Reshaping a nanobody against a Pseudomonas DUF1652 protein

Our starting design was a nanobody that sat across the strands, a loop and part of a helix of its target, a DUF1652 domain-containing protein from an unclassified Pseudomonas.

The target: MFLSALELRNIIESSFLPKRCQCSLSPDLKMTVKVFAEDGTDTLDLLRTDIDAQHLNSCREIHELIAGLRSDLYHHHGENEHHEVLGKAL

The starting nanobody: QVQLQESGGGLVQAGGSLRLSCAASGITISNNVLAWYRQTPGKQRERIAIIFQSGRTRYVDSVKGRFTISRDDAKNTMYLQMNSLIPEDTAVYYCNLYTVKGDYDEAFWGRGTQVTVSS

The two are predicted to dock like this:
Amino acid sequence: MFLSALELRNIIESSFLPKRCQCSLSPDLKMTVKVFAEDGTDTLDLLRTDIDAQHLNSCREIHELIAGLRSDLYHHHGENEHHEVLGKAL
Amino acid sequence: QVQLQESGGGLVQAGGSLRLSCAASGITISNNVLAWYRQTPGKQRERIAIIFQSGRTRYVDSVKGRFTISRDDAKNTMYLQMNSLIPEDTAVYYCNLYTVKGDYDEAFWGRGTQVTVSS
């Protein structure tokens, strides 16, 4: 891996502030990202499992992962943010 | 001894409906995230529906509008209502529970139930 497990988790978790984010890494280098609701509950707004951390070999790949996670998060809340997907994007 | 037990699978004609159930024992489903996955022969297992603790749901496009995931926390059971079935829905369907509380993540899986949609 490009970064240590602790470094990777810290970067991903901090990228979602002020939302609480919990990133875990299994011994087989599969990563799970949980993003919680901002109301102090353990309700999730995002759950992505089975992320292959072994292939995060650059800052660019980590940034692209974070961007994808953010897209999933906001697609879940505001499907109209990606208006191209709705067929009337123009 | 966490167990998830699927039921309700079987053979159905295209255009028909099935309701899958997943009963949990050894763990309560309340405050946990639940999902349905399916696996077709020769392909990787895919998550097709997820229901969060809030009751909020998300579906893959191929089942949106036809399938409905629901949960009954009092009965410790989750459901998948499958309407307007097509042969491409033929797969083994797995229920999944993901723990959200505590210091560690655990995912629990059922053994799967076969759904076969004849044309």

Residues are numbered sequentially along each chain, not by an antibody scheme. The structures were computed, and every verdict rests on a prediction about the interface rather than a measured affinity.

The nanobody's Val33, Phe52, Tyr98 and Val100 covered a hydrophobic patch around target Leu44 and Leu47. Nearby, its Arg47 and Gln53 hydrogen-bonded to the target's backbone, while its Arg56 and Asp105 formed salt bridges.

The first design was Y98P+D105E, both in CDR3. Tyr98 had rested against target Thr32, Lys34, Leu47 and Thr49, and Asp105 had bonded to target Ser24 and Lys34. The model judged this design less likely to bind than the start, and could not place it reliably. Proline may have cost a broad aromatic contact, though the longer acid could share the blame.

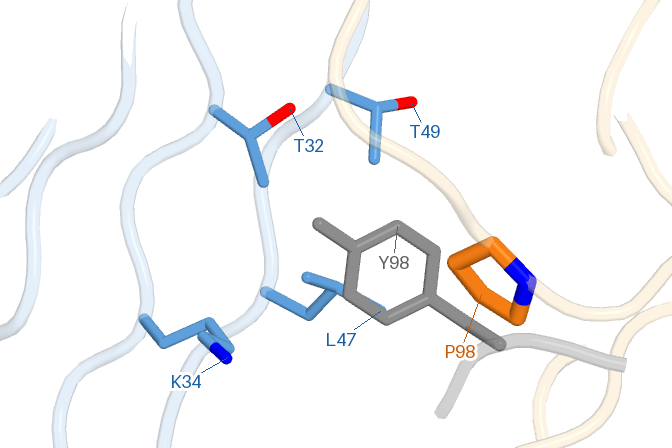
Y98P is overlaid on the earlier pose near target Thr32, Lys34, Leu47 and Thr49, with the old side chain gray, the new orange and the target blue. Here and below, any dashes link polar atoms that lie close in one sampled model; the text follows the consensus of the predictions, so the two can differ.

Y98G+T99E replaced the same tyrosine along with Thr99, which had grazed target Lys34. Predicted binding became far less likely than for the start. No dependable pose emerged, plausibly because glycine left nothing to cover the target's strands.

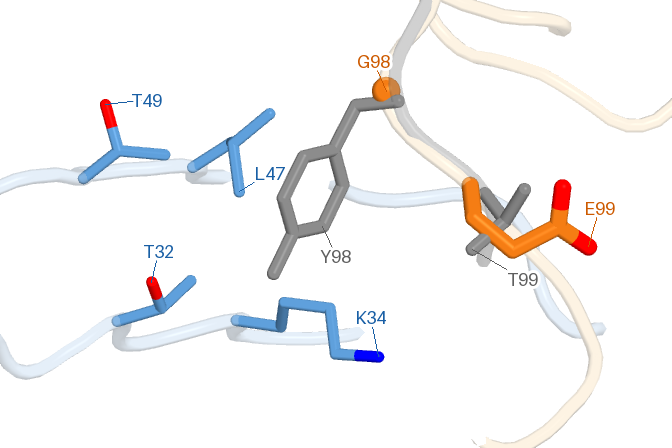
Y98G+T99E is overlaid on the earlier pose beside target Thr32, Lys34, Leu47 and Thr49.

Next came R56H+V100I. In CDR2, Arg56 had paired with target Asp45 and leaned on His76; in CDR3, Val100 had touched target Phe36, Asp42 and Leu44. The modelled chance of binding hardly moved, so the start stayed. In a shifted pose, the histidine only brushed His76 and the isoleucine kept Leu44. These thinner contacts did not explain the tie.

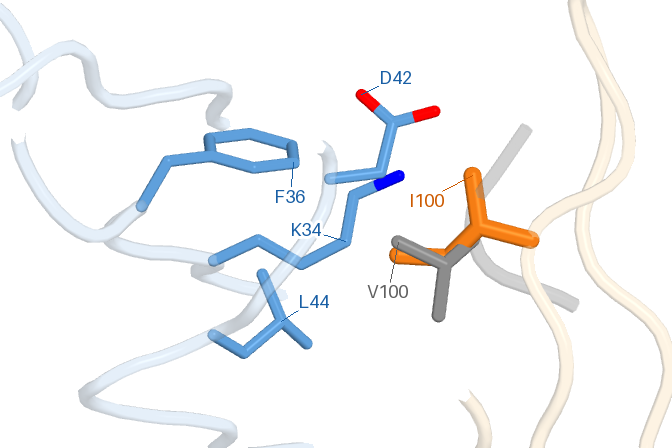
V100I is shown with target Lys34, Phe36, Asp42 and Leu44.

S54A+R58V changed two CDR2 residues: Ser54, which had skimmed target Thr43, and Arg58, which had lain against target His76. By the model, this design was about as likely to bind as the start, and it was not kept. Both contacts survived a shift in pose, suggesting that neither needed the original polar group.

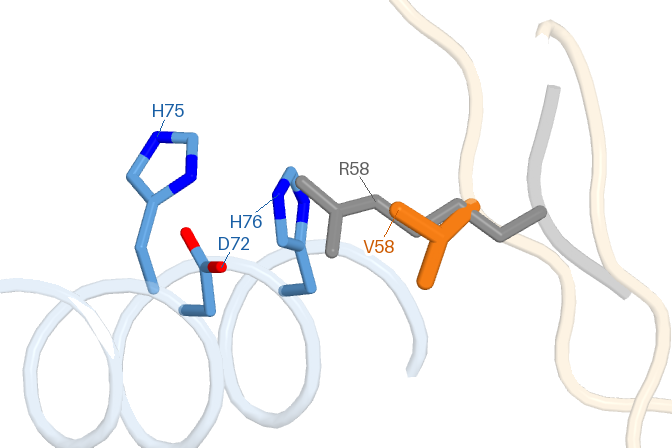
R58V appears beside target Asp72, His75 and His76.

S54N+R58N swapped those same neighbors of target Thr43 and His76. The model found it more likely to bind, making it the best design so far. The pose moved, and Asn54 settled against Thr43 while Asn58 had no consistent partner. Fuller contact with the target's loop may have helped, but neither swap was tested alone.

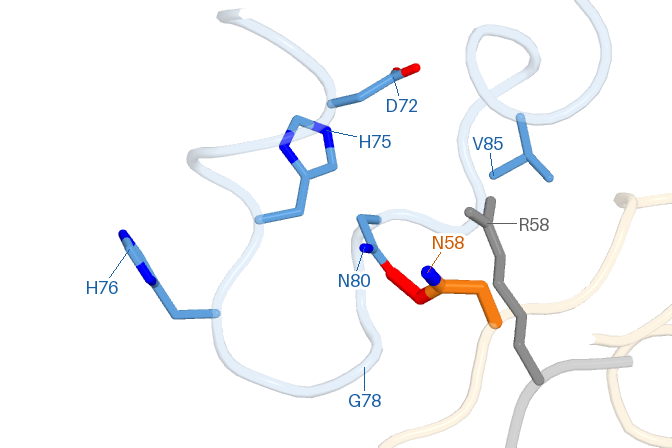
R58N is shown with target residues including Asp72, His75 and His76.

On that background came V33T+I50M. Val33 in CDR1 had touched target Leu44 and Leu47, and Ile50 in CDR2 had also met Leu47. Binding was predicted to be much less likely, and the pose became uncertain. A hydroxyl among leucines, or a longer and more flexible methionine, could have spoiled a snug hydrophobic fit.

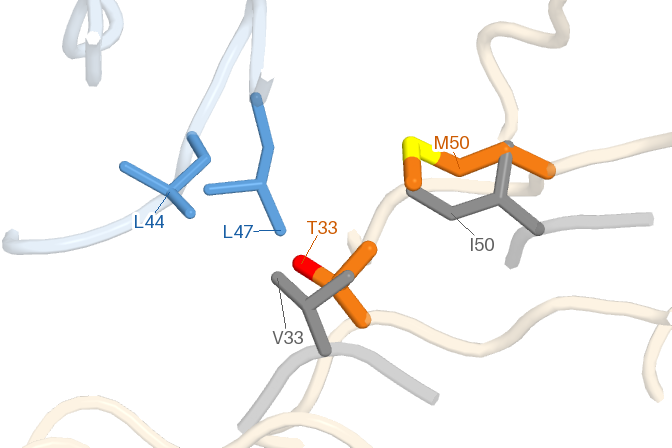
V33T+I50M is drawn with target Leu44 and Leu47.

I50W+N58Y again replaced the isoleucine on target Leu47, together with the unengaged Asn58. Against the best design so far, the model rated it far less likely to bind. It found no reliable placement, so crowding by the large rings was only a guess.

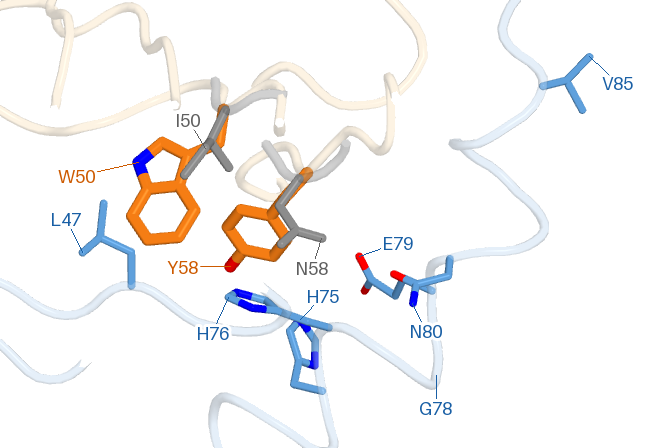
I50W+N58Y appears with target residues including Leu47, His75 and His76.

In R56Y+Y98W, the outgoing arginine had hydrogen-bonded to the backbone of target Asp45, and the outgoing tyrosine had covered target Leu47 and Thr49. The computed likelihood of binding fell sharply. No trustworthy pose remained; perhaps tyrosine could not replace arginine's bond, or tryptophan was too broad for the strands.

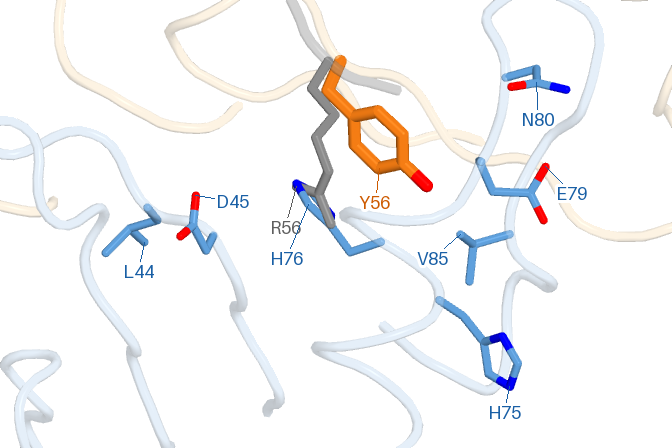
R56Y is shown with target residues including Leu44, Asp45 and His76.

F52W+Y59D altered CDR2, where Phe52 had nestled against target Leu44 and Leu46 and Tyr59 had made no lasting contact. This design came out far less likely to bind in the model, which could not settle on a pose. Tryptophan may have overfilled the leucine patch, or aspartate may have unsettled the nanobody itself.

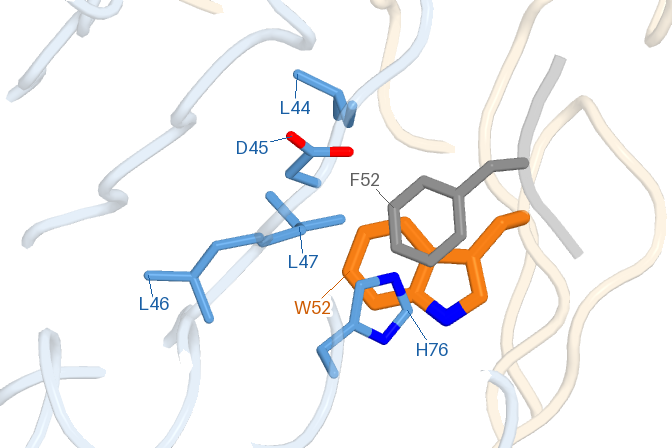
F52W is drawn with target Leu44, Asp45, Leu46, Leu47 and His76.

I29L+A107E changed a CDR1 residue and a CDR3 residue, neither in steady touch with the target. Predicted binding became more likely, and both swaps were carried forward. Leu29 stayed off the interface, and Glu107 just reached target Thr49. As the pose shifted, the nanobody's Phe52 gained contact with target Asp45, while its Arg56 and Asp105 lost hydrogen bonds to target Asp45 and Ser24. The contacts offered no clear explanation.

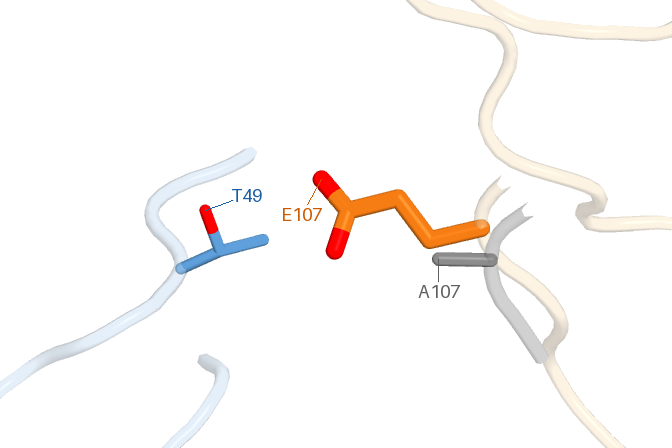
A107E appears beside target Thr49.

Y98F+K101G followed. Tyr98 had been lying on target Leu47 and Thr49, and Lys101 had brushed target Asp42. The model saw it as about as likely to bind as the best design so far, which stayed. Phe98 added target Thr32 and Lys34 to its contacts, and Gly101 still grazed Asp42. Losing a positive charge near that acid might have offset any gain.

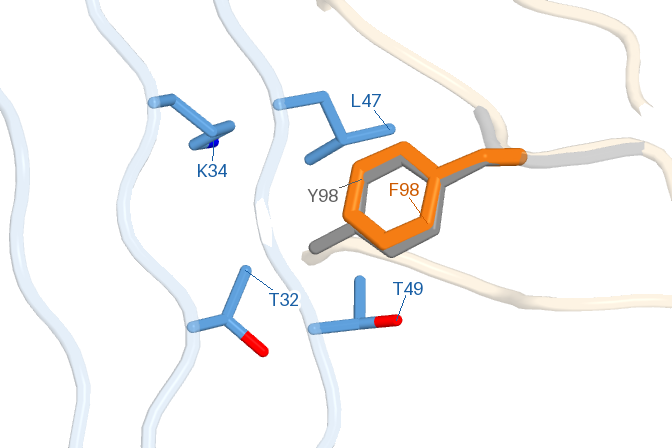
Y98F is shown with target Thr32, Lys34, Leu47 and Thr49.

Y98F+T99R paired the same swap over target Leu47 and Thr49 with one at Thr99, which by then had no regular partner. This design was more likely to bind, by the model, and became the best design so far. Phe98 again reached Thr32 and Lys34, while Arg99 made no stable contact. Since the previous design also carried Phe98, the difference presumably lay in adding Arg99 or keeping Lys101, either of which could suit the target's acidic loop.

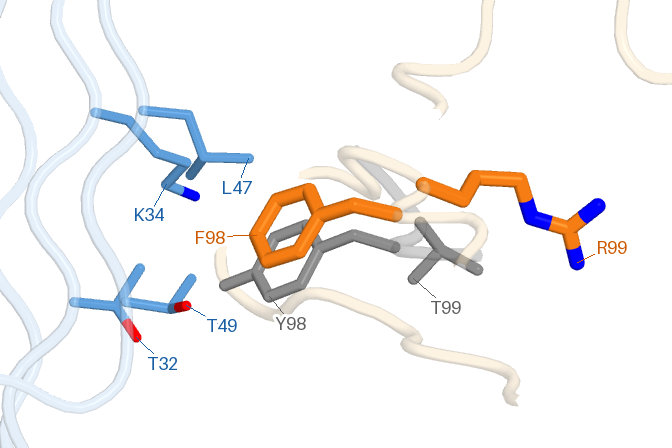
Y98F+T99R is drawn with target Thr32, Lys34, Leu47 and Thr49.

Then came V100P+G102D. Val100 had sat against target Phe36, Asp42 and Leu44, and Gly102 had lightly touched target Gln22 and Lys34. The prediction made binding less likely. Pro100 only skimmed the surface, and Asp102 lay near target Asp42. Looser packing and charge repulsion probably outweighed a new hydrogen bond from the nanobody's Lys101 backbone to Lys34.

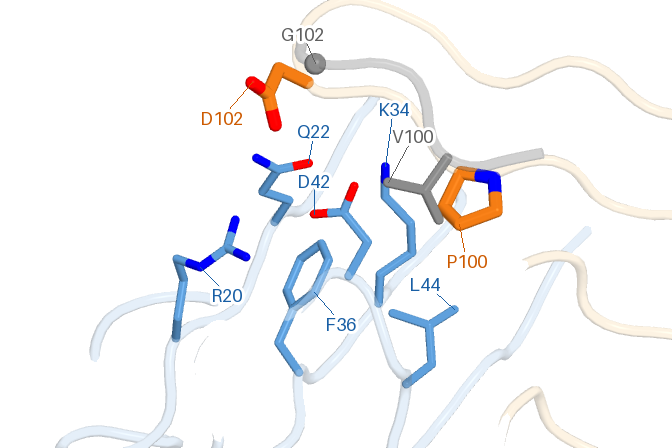
V100P+G102D appears with target residues including Lys34, Phe36, Asp42 and Leu44.

N58I+G102A replaced Asn58, by now hydrogen-bonded to target His76, and the glycine near target Gln22 and Lys34. The model ranked it less likely to bind than the best design so far. Ile58 touched His76 without the bond, and Ala102 had no steady contact. Valine at 58 had been tolerated earlier, so lost glycine flexibility may have mattered, or the bond may have counted only in this later pose.

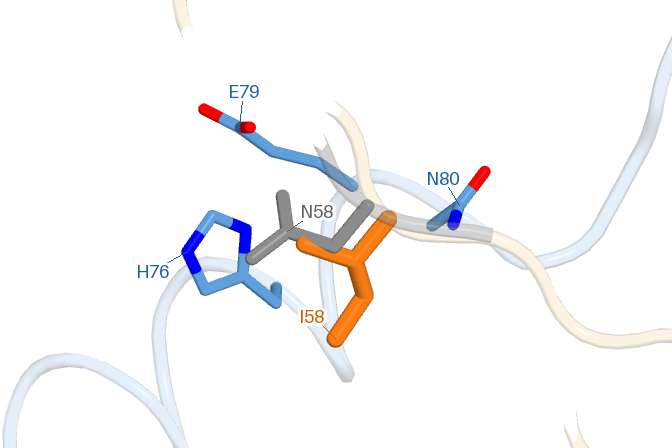
N58I is shown with target His76, Glu79 and Asn80.

In Q53V+V100R, the old glutamine had bonded to the backbone of target Asp42 and Leu44 and rested on Thr43, while the old valine had met target Phe36, Asp42 and Leu44. Binding looked far less likely to the model, which gave no firm pose. Valine's side chain could not make those bonds, and arginine probably suited the largely hydrophobic site poorly.

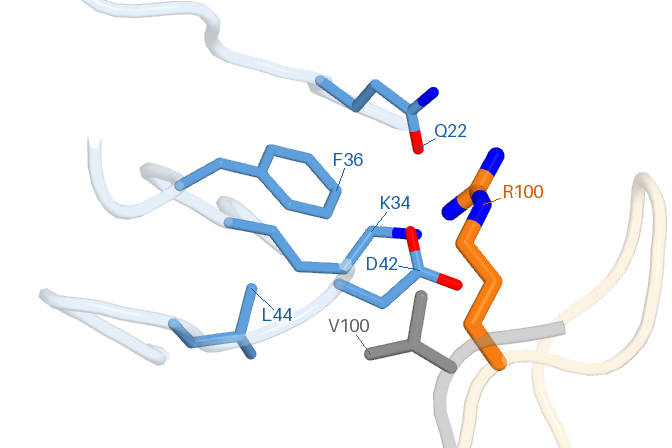
V100R is overlaid on the earlier pose near target Lys34, Phe36, Asp42 and Leu44.

N31G+V100E exchanged Asn31, a CDR1 residue without a steady partner, and that same valine on target Phe36, Asp42 and Leu44. The result was less likely to bind, as computed. Gly31 remained unengaged. Glu100 kept Phe36 and formed a salt bridge with target Lys34, which also bonded to the nanobody's Gly102 backbone. But the new acid sat near Asp42, and the nanobody's Val33 lost Leu44, costs that apparently exceeded the gains.

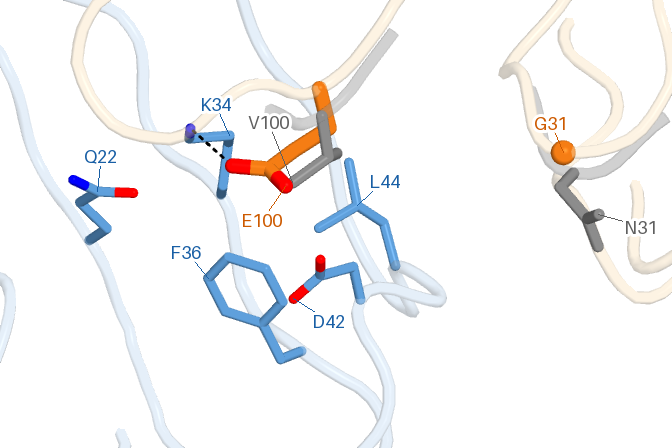
N31G+V100E is drawn with target Gln22, Lys34, Phe36, Asp42 and Leu44.

The best design overall carried I29L+S54N+R58N+Y98F+T99R+A107E. It had a confidently predicted interface and was, by the model, far more likely to bind than the start.

Its sequence: QVQLQESGGGLVQAGGSLRLSCAASGITLSNNVLAWYRQTPGKQRERIAIIFQNGRTNYVDSVKGRFTISRDDAKNTMYLQMNSLIPEDTAVYYCNLFRVKGDYDEEFWGRGTQVTVSS

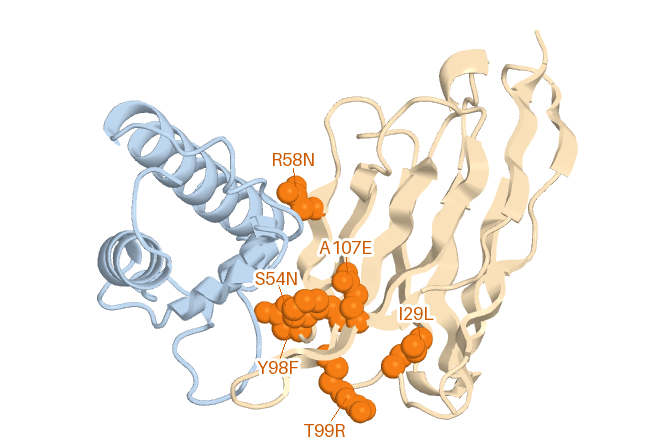
The final complex shows the target in pale blue and the nanobody in pale orange, with changed side chains as orange spheres.

So what did this target want? The predictions favored closely fitted hydrophobic side chains on the binder: Val33, Ile50 and Phe52 over target Leu44, Leu46 and Leu47, phenylalanine or tyrosine at 98 across the strands, and valine or isoleucine at 100. Around that core, they favored a polar rim, with the binder's Arg47 and Gln53 bonding to backbone, its Asn54 and Asn58 meeting target Thr43 and His76, and its Arg56 and Asp105 pairing with target Asp45 and Lys34, although histidine at 56 was tolerated.

They went against designs with tryptophan at binder position 50, 52 or 98, no ring at 98, threonine at 33, valine at 53, proline or a charge at 100, or an acid near target Asp42. Because the swaps all came in pairs, each of those warnings remains an inference.